Side-chain substitutions in a nanobody directed at a fungal ferroxidase

The target is a ferroxidase from the fungal class Tremellomycetes, and the sequence used may represent a single domain of it. The binder is a nanobody (VHH) of 126 residues.

Target sequence: MTTEEYERVSERDMDTLHENLEILCEDFGQGDWEVEYSSGVMNLTIPSHGTYVINKQPPNQQIWISSPVSGPSRFDYVGSEEEGRWVHHRRPEVKLGELLDSEMREILSSEGVDGKEWAGTGLR

Starting binder sequence: QVQLVESGGGLVQAGDSLRLSCAASGRTSSIFGMAWFRQAPGKEREFVAAILGIYGFTYYADSVRGRFTISKDNAKNTVNLRMNSLKSEDTAIYYCAAAKGPTWPEGLVPEAYDYWGQGTQVTVSS

Co-folded model of the target and the binder:
Amino acid sequence: MTTEEYERVSERDMDTLHENLEILCEDFGQGDWEVEYSSGVMNLTIPSHGTYVINKQPPNQQIWISSPVSGPSRFDYVGSEEEGRWVHHRRPEVKLGELLDSEMREILSSEGVDGKEWAGTGLR
Amino acid sequence: QVQLVESGGGLVQAGDSLRLSCAASGRTSSIFGMAWFRQAPGKEREFVAAILGIYGFTYYADSVRGRFTISKDNAKNTVNLRMNSLKSEDTAIYYCAAAKGPTWPEGLVPEAYDYWGQGTQVTVSS
């Protein structure tokens, strides 16, 4: 994909993720969950479980994550700008949106919070 | 509460393969990750392999990388350790462990795990 295409899809999806993680923190967090997105790096702090770091990696045209649940992972964008998905670079069955959705719901469940009303990350 | 039961240990020759299994029962929905540790006589318990999260991301001690494979069977709530090219230094009691909370990056030490099996002996003779 071109640099311009990467910047459009990555920024769109990071903005979507940021918006939905803000909702997660506000509506389902314990008052001390925080999310911040700046300069291509997103930090989601969950004091009882650790910190997610999610960042754009333009040289590789990837999004990288560090998850306190599953460890570090790297994702490639696969498909068209409108219909594509962020796919794990070694495990094509693993998609970024589904991974984060499942981990957030697992964390909420461990906190005794029903996360079914949270719409998810908004990523495909 | 989670109960872990290991099986598959035994006496084998150097170069052989062996498969350990760990069956989890009880409140298994609270488990964030599972691991194998081992303890040789006179040594501290050491990390062997871990499988973390719903998608099963795997991590290995350098001493076993390329020879051992950790995997899980979600339908049976079991975690397996396939051990190939066994050496005499692999002789140990192997323990299955499970964590009720997130373990990265500390998931490579015994203190990160809340539940432990009884252990199964693996003896590798030359």
């Amino acid at each position: 994909m071109t640099t311009e295409e990467y910047e459009r899809v990555s920024e769109r999806d990071m903005d979507t993720l940021h918006e939905n993680l803000e909702i997660l923190c506000e509506d389902f967090g314990q008052g001390d969950w925080e999310v911040e997105y700046s300069s291509g790096v997103m930090n989601l702090t969950i004091p009882s479980h650790g910190t997610y770091v999610i960042n754009k990696q333009p040289p590789n045209q990837q999004i990288w994550i560090s998850s306190p649940v599953s460890g570090p992972s790297r994702f490639d964008y696969v498909g068209s700008e409108e219909e594509g998905r962020w796919v794990h670079h070694r495990r094509p069955e693993v998609k970024l949106g589904e991974l984060l959705d499942s981990e957030m719901r697992e964390i909420l469940s461990s906190e005794g919070v029903d996360g079914k009303e949270w719409a998810g990350t908004g990523l495909r | 509460q989670v109960q872990l039961v290991e099986s598959g240990g035994g006496l084998v020759q150097a170069g052989d393969s062996l498969r350990l299994s760990c069956a989890a029962s009880g409140r298994t929905s609270s488990i964030f990750g599972m691991a194998w540790f081992r303890q040789a006589p006179g040594k501290e318990r050491e990390f062997v392999a871990a499988i973390l999260g719903i998608y099963g991301f795997t991590y290995y001690a350098d001493s076993v990388r390329g020879r051992f494979t950790i995997s899980k069977d979600n339908a049976k709530n079991t975690v397996n350790l396939r051990m190939n090219s066994l050496k005499s230094e692999d002789t140990a009691i192997y323990y299955c462990a499970a964590a009720k909370g997130p373990t990265w990056p500390e998931g490579l030490v015994p203190e990160a795990y809340d539940y432990w099996g009884q252990g199964t002996q693996v003896t590798v003779s030359s």

All structures and binding outcomes here are computed predictions, not laboratory measurements. Numbering is sequential along each chain and follows no antibody scheme, and residues belong to the binder unless assigned to the target.

The site centres on target residues S66 to S73, where a loop carrying P68 and V69 joins two strand segments. Around it lie the target's S48, H49, H88, R91 and V94, and its helical residues between E98 and E111. In the starting complex, P102 and W104 of CDR3 meet the central loop, F57 and Y59 of CDR2 lie along the adjoining strand, and I54 and Y55 reach the helical surface. F32 of CDR1 spans the central loop and that surface. Each design is made from, and compared with, the best design so far, called the template.

1. With G107P, the binder appears in the prediction to bind the target far less tightly. G107, in CDR3, has no stable contact with the target, yet the proline variant cannot be placed on it reliably. The contacts do not explain this loss, and the starting sequence remains the template.

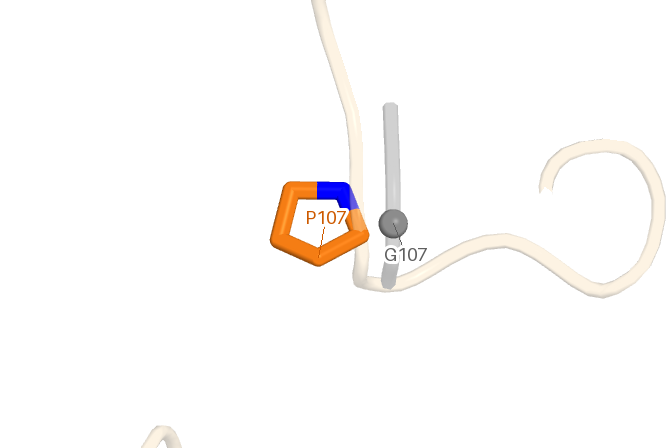
G107P laid onto the template's pose, with the old residue gray and the new one orange; target residues, blue in the close-ups, are too distant to be drawn. The close-ups each come from a single predicted structure, whose polar contacts are dashed; a bond that most other predictions lack is treated as absent in the text.

2. T103V gives a design that is probably much tighter than the template, as computed. T103 of CDR3 only grazes target P68, whereas V103 forms a hydrogen bond with it, backbone to backbone. Valine keeps threonine's branched shape but has a methyl in place of the hydroxyl, so it presumably acts by changing how CDR3 settles against the central loop. The substitution is carried forward.

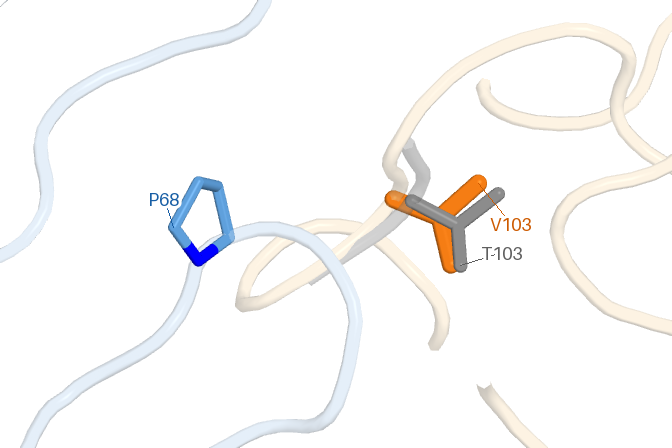
T103V beside target P68.

3. With I54F, the modelled binder may well bind about as before. I54 of CDR2 rests against target S102 and E106. Phenylalanine keeps neither contact, although F57 gains one with target L99. Either this compensates or the isoleucine's packing on these polar residues contributes little. The template keeps I54.

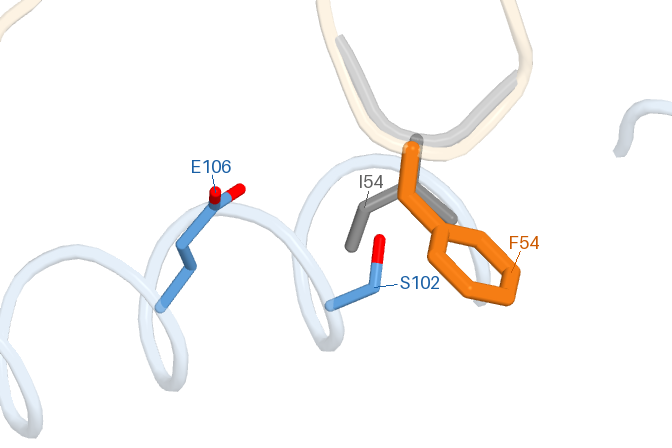
I54F with target S102 and E106.

4. With Y55N, predicted binding appears far weaker. Y55 of CDR2 lies against target V94 and L99, and its backbone hydrogen-bonds to target R91, but the variant has no reliable bound arrangement. Asparagine, short and polar, probably cannot cover this hydrophobic patch as the ring does. Y55 is retained.

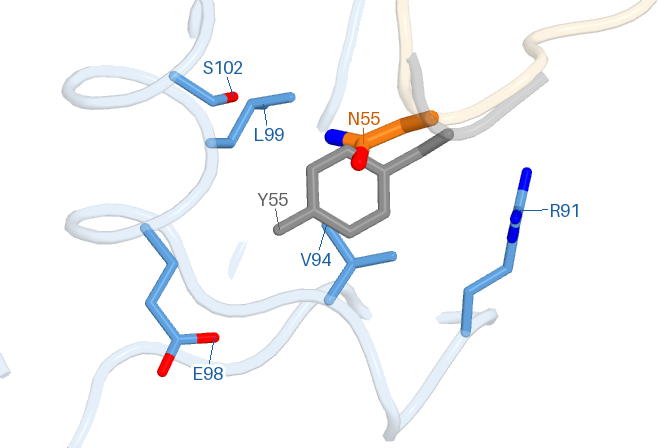
Y55N laid onto the template's pose, with target R91, V94 and L99.

5. G101R is computed to make the binder probably tighter than the template. Glycine at this CDR3 position makes no lasting contact, while arginine reaches the backbone of target S48 and hydrogen-bonds to it. The long hydrogen-bond donor seems to outweigh the loss of a bond between the G56 backbone and target R91. R101 joins V103 in the template.

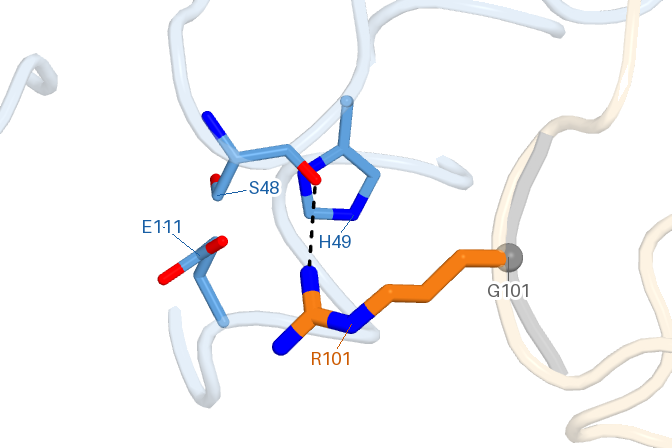
G101R with target S48, H49 and E111.

6. With I54Q, Y55A and W104H, the binder may well bind far less avidly, and no dependable complex is predicted. In the template, I54 touches target S102, Y55 covers target V94 and L99, and W104 lies across target P68, G71 and P72. Shrinking two large aromatic side chains plausibly removes much buried surface, but the individual effects are not separated. None is kept.

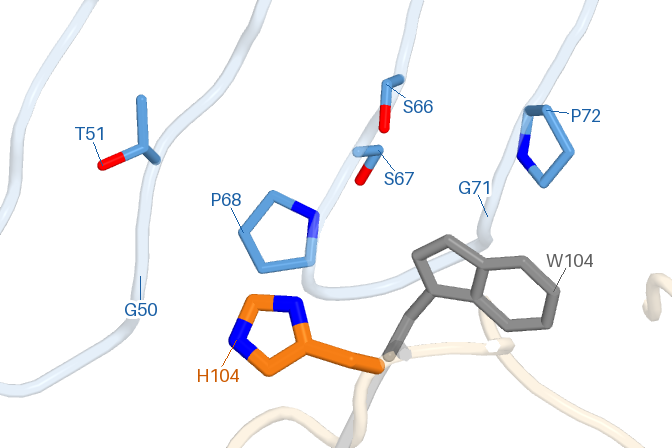
W104H laid onto the template's pose, with target P68, G71 and P72.

7. With R101W, the computed binding appears much less tight. Arginine's hydrogen bond to target S48 has no identifiable replacement, since the variant takes up no clear position. Glycine here does support a defined complex, which suggests that the rigid, bulky indole is itself poorly accommodated. R101 stays.

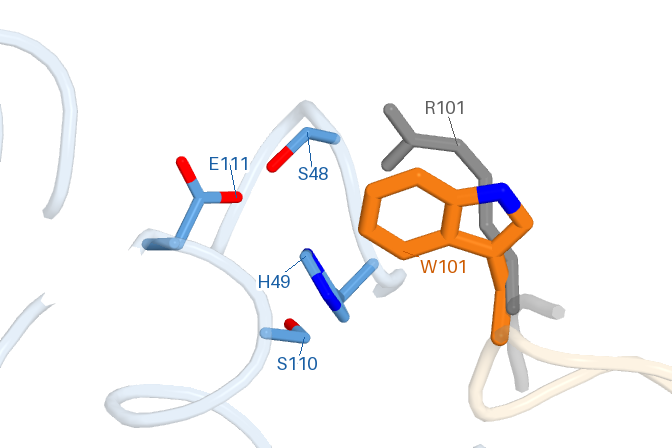
R101W laid onto the template's pose, with target S48, H49, S110 and E111.

8. F32Y, G53A and V103A together give a design predicted to be probably far looser than the template, with an uncertain binding mode. F32 normally sits among target H49, V69, E106, I107 and S110, G53 skims target V69 and S70, and V103 bonds to the backbone of target P68. The added hydroxyl or methyl might crowd the interface, or alanine might unsettle CDR3. All three are discarded.

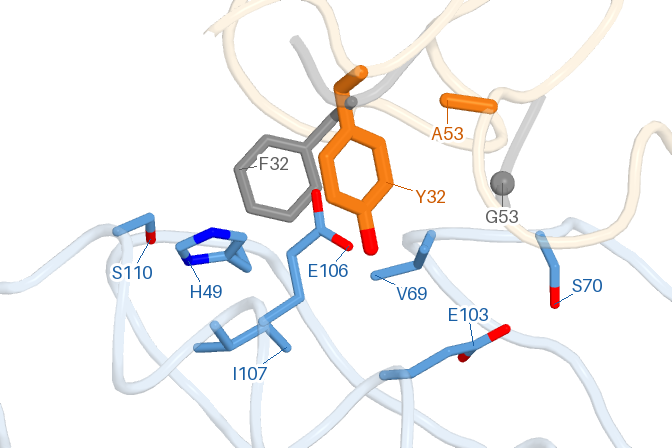
F32Y and G53A with target H49, V69, S70 and I107.

9. With G53T, I54P and Y55V, the binder may well be much less avid, according to the prediction. T53 only brushes target V69, P54 meets target S102, E103 and E106, and V55 meets target V94, L99 and E103. S30 and L52 also gain contacts. However, position 55 loses its backbone bond to target R91, Y59 leaves target P72, and V103 loses its bond to target P68. The new contacts apparently do not make up for the disturbed ones, and the template is unchanged.

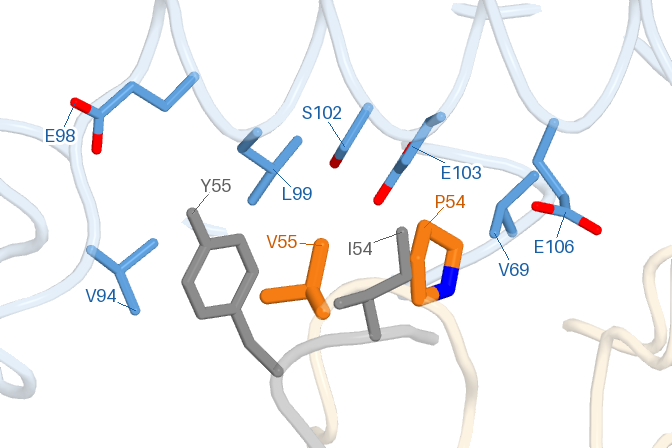
Y55V and I54P with target V94, L99, S102, E103 and E106.

10. With F57S, Y59Q and P102S, the modelled binder appears to hold the target far less tightly, and its placement is unresolved. In the template, F57 contacts target S70, H88 and V94, Y59 bonds to the backbone of target S70 and rests on target P72, and P102 fits against target H49, P68 and V69. Replacing three rings with polar side chains probably strips away this packing, in unknown shares. The rings are retained.

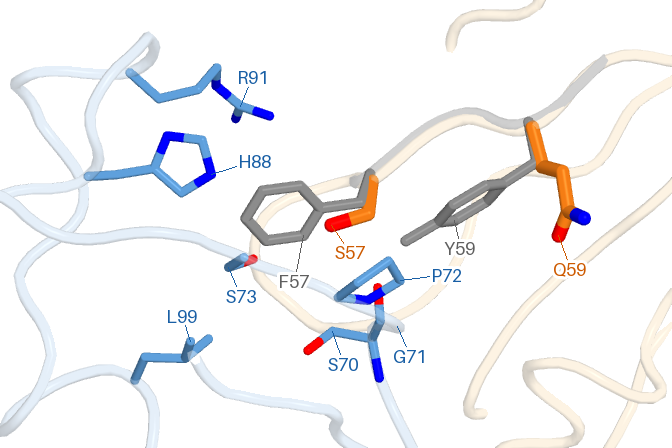
F57S and Y59Q laid onto the template's pose, with target S70, P72 and H88.

11. F57K is expected to leave the binder probably much looser than the template. The phenyl ring lies against target S70, H88 and V94, whereas lysine yields no trustworthy complex. A flexible, charged chain is likely a poor substitute for a flat nonpolar face, particularly near the positive charge of target R91. F57 is kept.

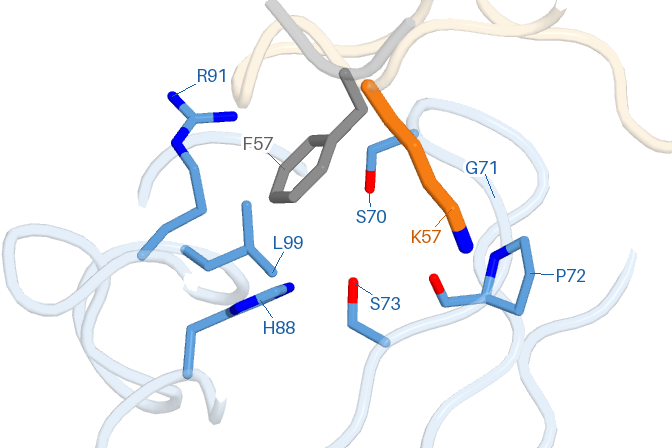
F57K laid onto the template's pose, with target S70, H88 and R91.

12. With F32Y, R101G and W104Y, predicted binding may well be far less avid. The design removes the arginine that bonds to target S48, adds a hydroxyl to the ring beside target V69 and shrinks the ring over target P68, G71 and P72. No reliable complex results. Because earlier templates form one with G101, at least one tyrosine probably contributes to the loss. The template stands.

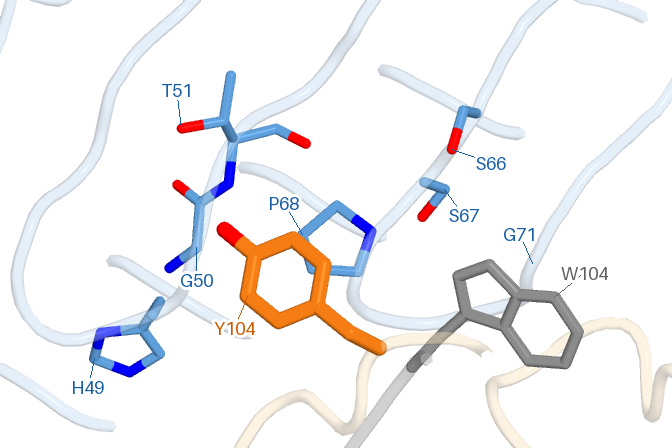
W104Y laid onto the template's pose, with target S67, P68 and G71.

13. With F32I, the binder appears to bind much less tightly in the model. Phenylalanine touches target H49, V69, E106, I107 and S110, while isoleucine holds no stable contact, and the V103 bond to target P68 also disappears. Hydrophobicity alone seems insufficient here without the reach and flatness of the ring. F32 remains.

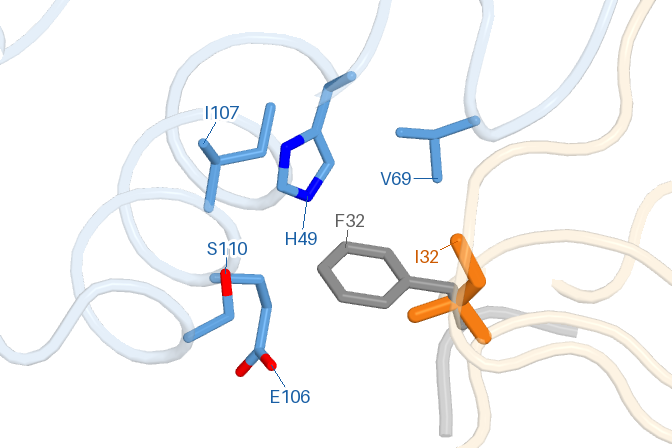
F32I with target H49, V69, E106, I107 and S110.

14. L52H gives a design that is probably far looser than the template, by prediction. L52 of CDR2 makes only glancing contact with target V69 and S70, yet histidine leaves the binding mode undefined. So light a contact hardly explains the loss, although a polar ring might fit badly beside the central loop or disturb CDR2 itself. Leucine is retained.

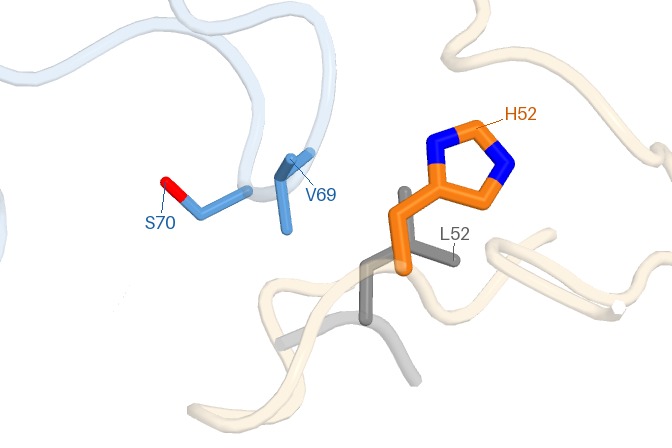
L52H with target V69 and S70.

15. With F32L, L52H and G53V, the binder may well bind much less avidly, and no convincing complex is computed. The design removes the ring between the target's central loop and helical surface, and alters two residues bordering target V69 and S70. L52H alone produces a large loss, so little can be inferred about the other two. None is adopted.

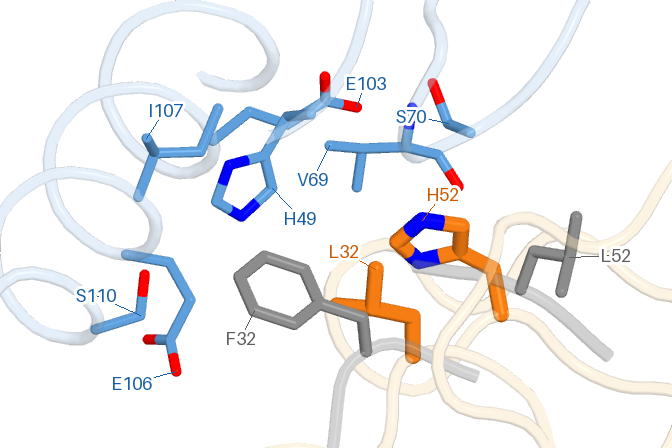
F32L and L52H with target H49, V69, S70 and I107.

16. With Y55F, F57I and Y59F, modelled binding appears far weaker, and the binder has no settled position. F59 lacks the hydroxyl that bonds to the backbone of target S70, I57 lacks the ring that meets target H88, and F55 keeps a ring for target V94 and L99 but loses its hydroxyl. Nonpolar character seems not to suffice across these positions, though no single substitution can be blamed. The template is kept.

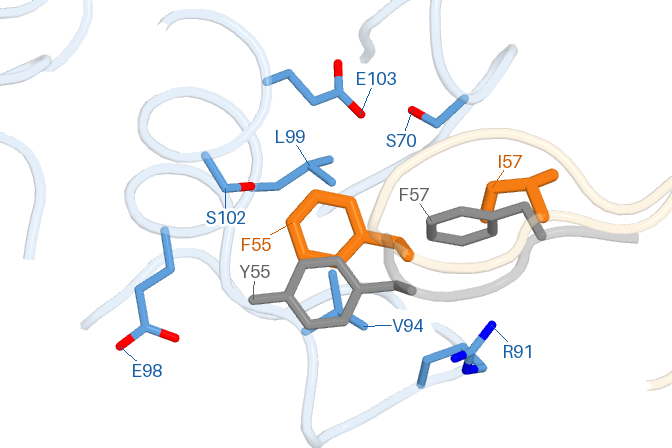
Y55F and F57I laid onto the template's pose, with target S70, V94, E98 and L99.

17. G33A, I54S and G107P together are predicted to make the binder probably tighter than the template. Serine exchanges isoleucine's packing against target S102 for a hydrogen bond to target E106, a natural partner for a hydroxyl. Positions 33 and 107 have no stable target contact before or after. L52 now rests on target S70, F57 reaches target L99 and G56 regains its bond to target R91, while V103 loses its bond to target P68. The gain belongs to the combination, and the contrast with design 1 suggests that the effect of P107 depends on the surrounding sequence. All three are carried forward.

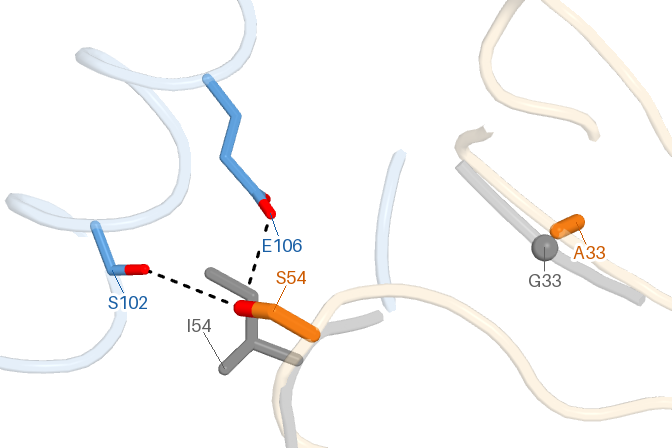
I54S and G33A with target S102 and E106.

Design 17 is the best overall. It carries G33A, I54S, G101R, T103V and G107P, has a confidently modelled interface, and is predicted to bind far more tightly than the starting nanobody.

Final binder sequence: QVQLVESGGGLVQAGDSLRLSCAASGRTSSIFAMAWFRQAPGKEREFVAAILGSYGFTYYADSVRGRFTISKDNAKNTVNLRMNSLKSEDTAIYYCAAAKRPVWPEPLVPEAYDYWGQGTQVTVSS

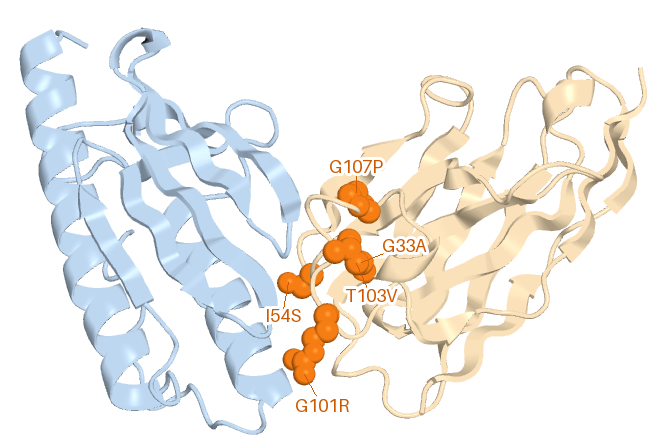
The whole final complex, with the target pale blue, the binder pale orange and the side chains that differ from the start as orange spheres.

The predictions favor a binder that surrounds the target's central loop with rings. Single substitutions support phenylalanine at 32, between target V69 and I107, phenylalanine at 57, against target S70, H88 and L99, and tyrosine at 55, which covers target V94 and L99 and in the final complex also bonds to the backbone of target E98. Y59, P102 and W104 complete the contact with target P68 to P72, although their importance is inferred only from combined substitutions.

Around this core, the predictions favor polar side chains facing the target's glutamates. R101 forms a salt bridge with target E111 in the final complex, and S54, introduced alongside A33 and P107, bonds to target E106. Valine is preferred to threonine at 103, even though its backbone bond does not persist, and leucine to histidine at 52. Glycine is the cautious choice at 53, where replacements are tested only in groups. The changes most clearly disfavored are loss of the aromatic ring at 32, 55 or 57, a polar ring at 52, a bulky ring at 101, and proline at 107 on its own in the starting sequence.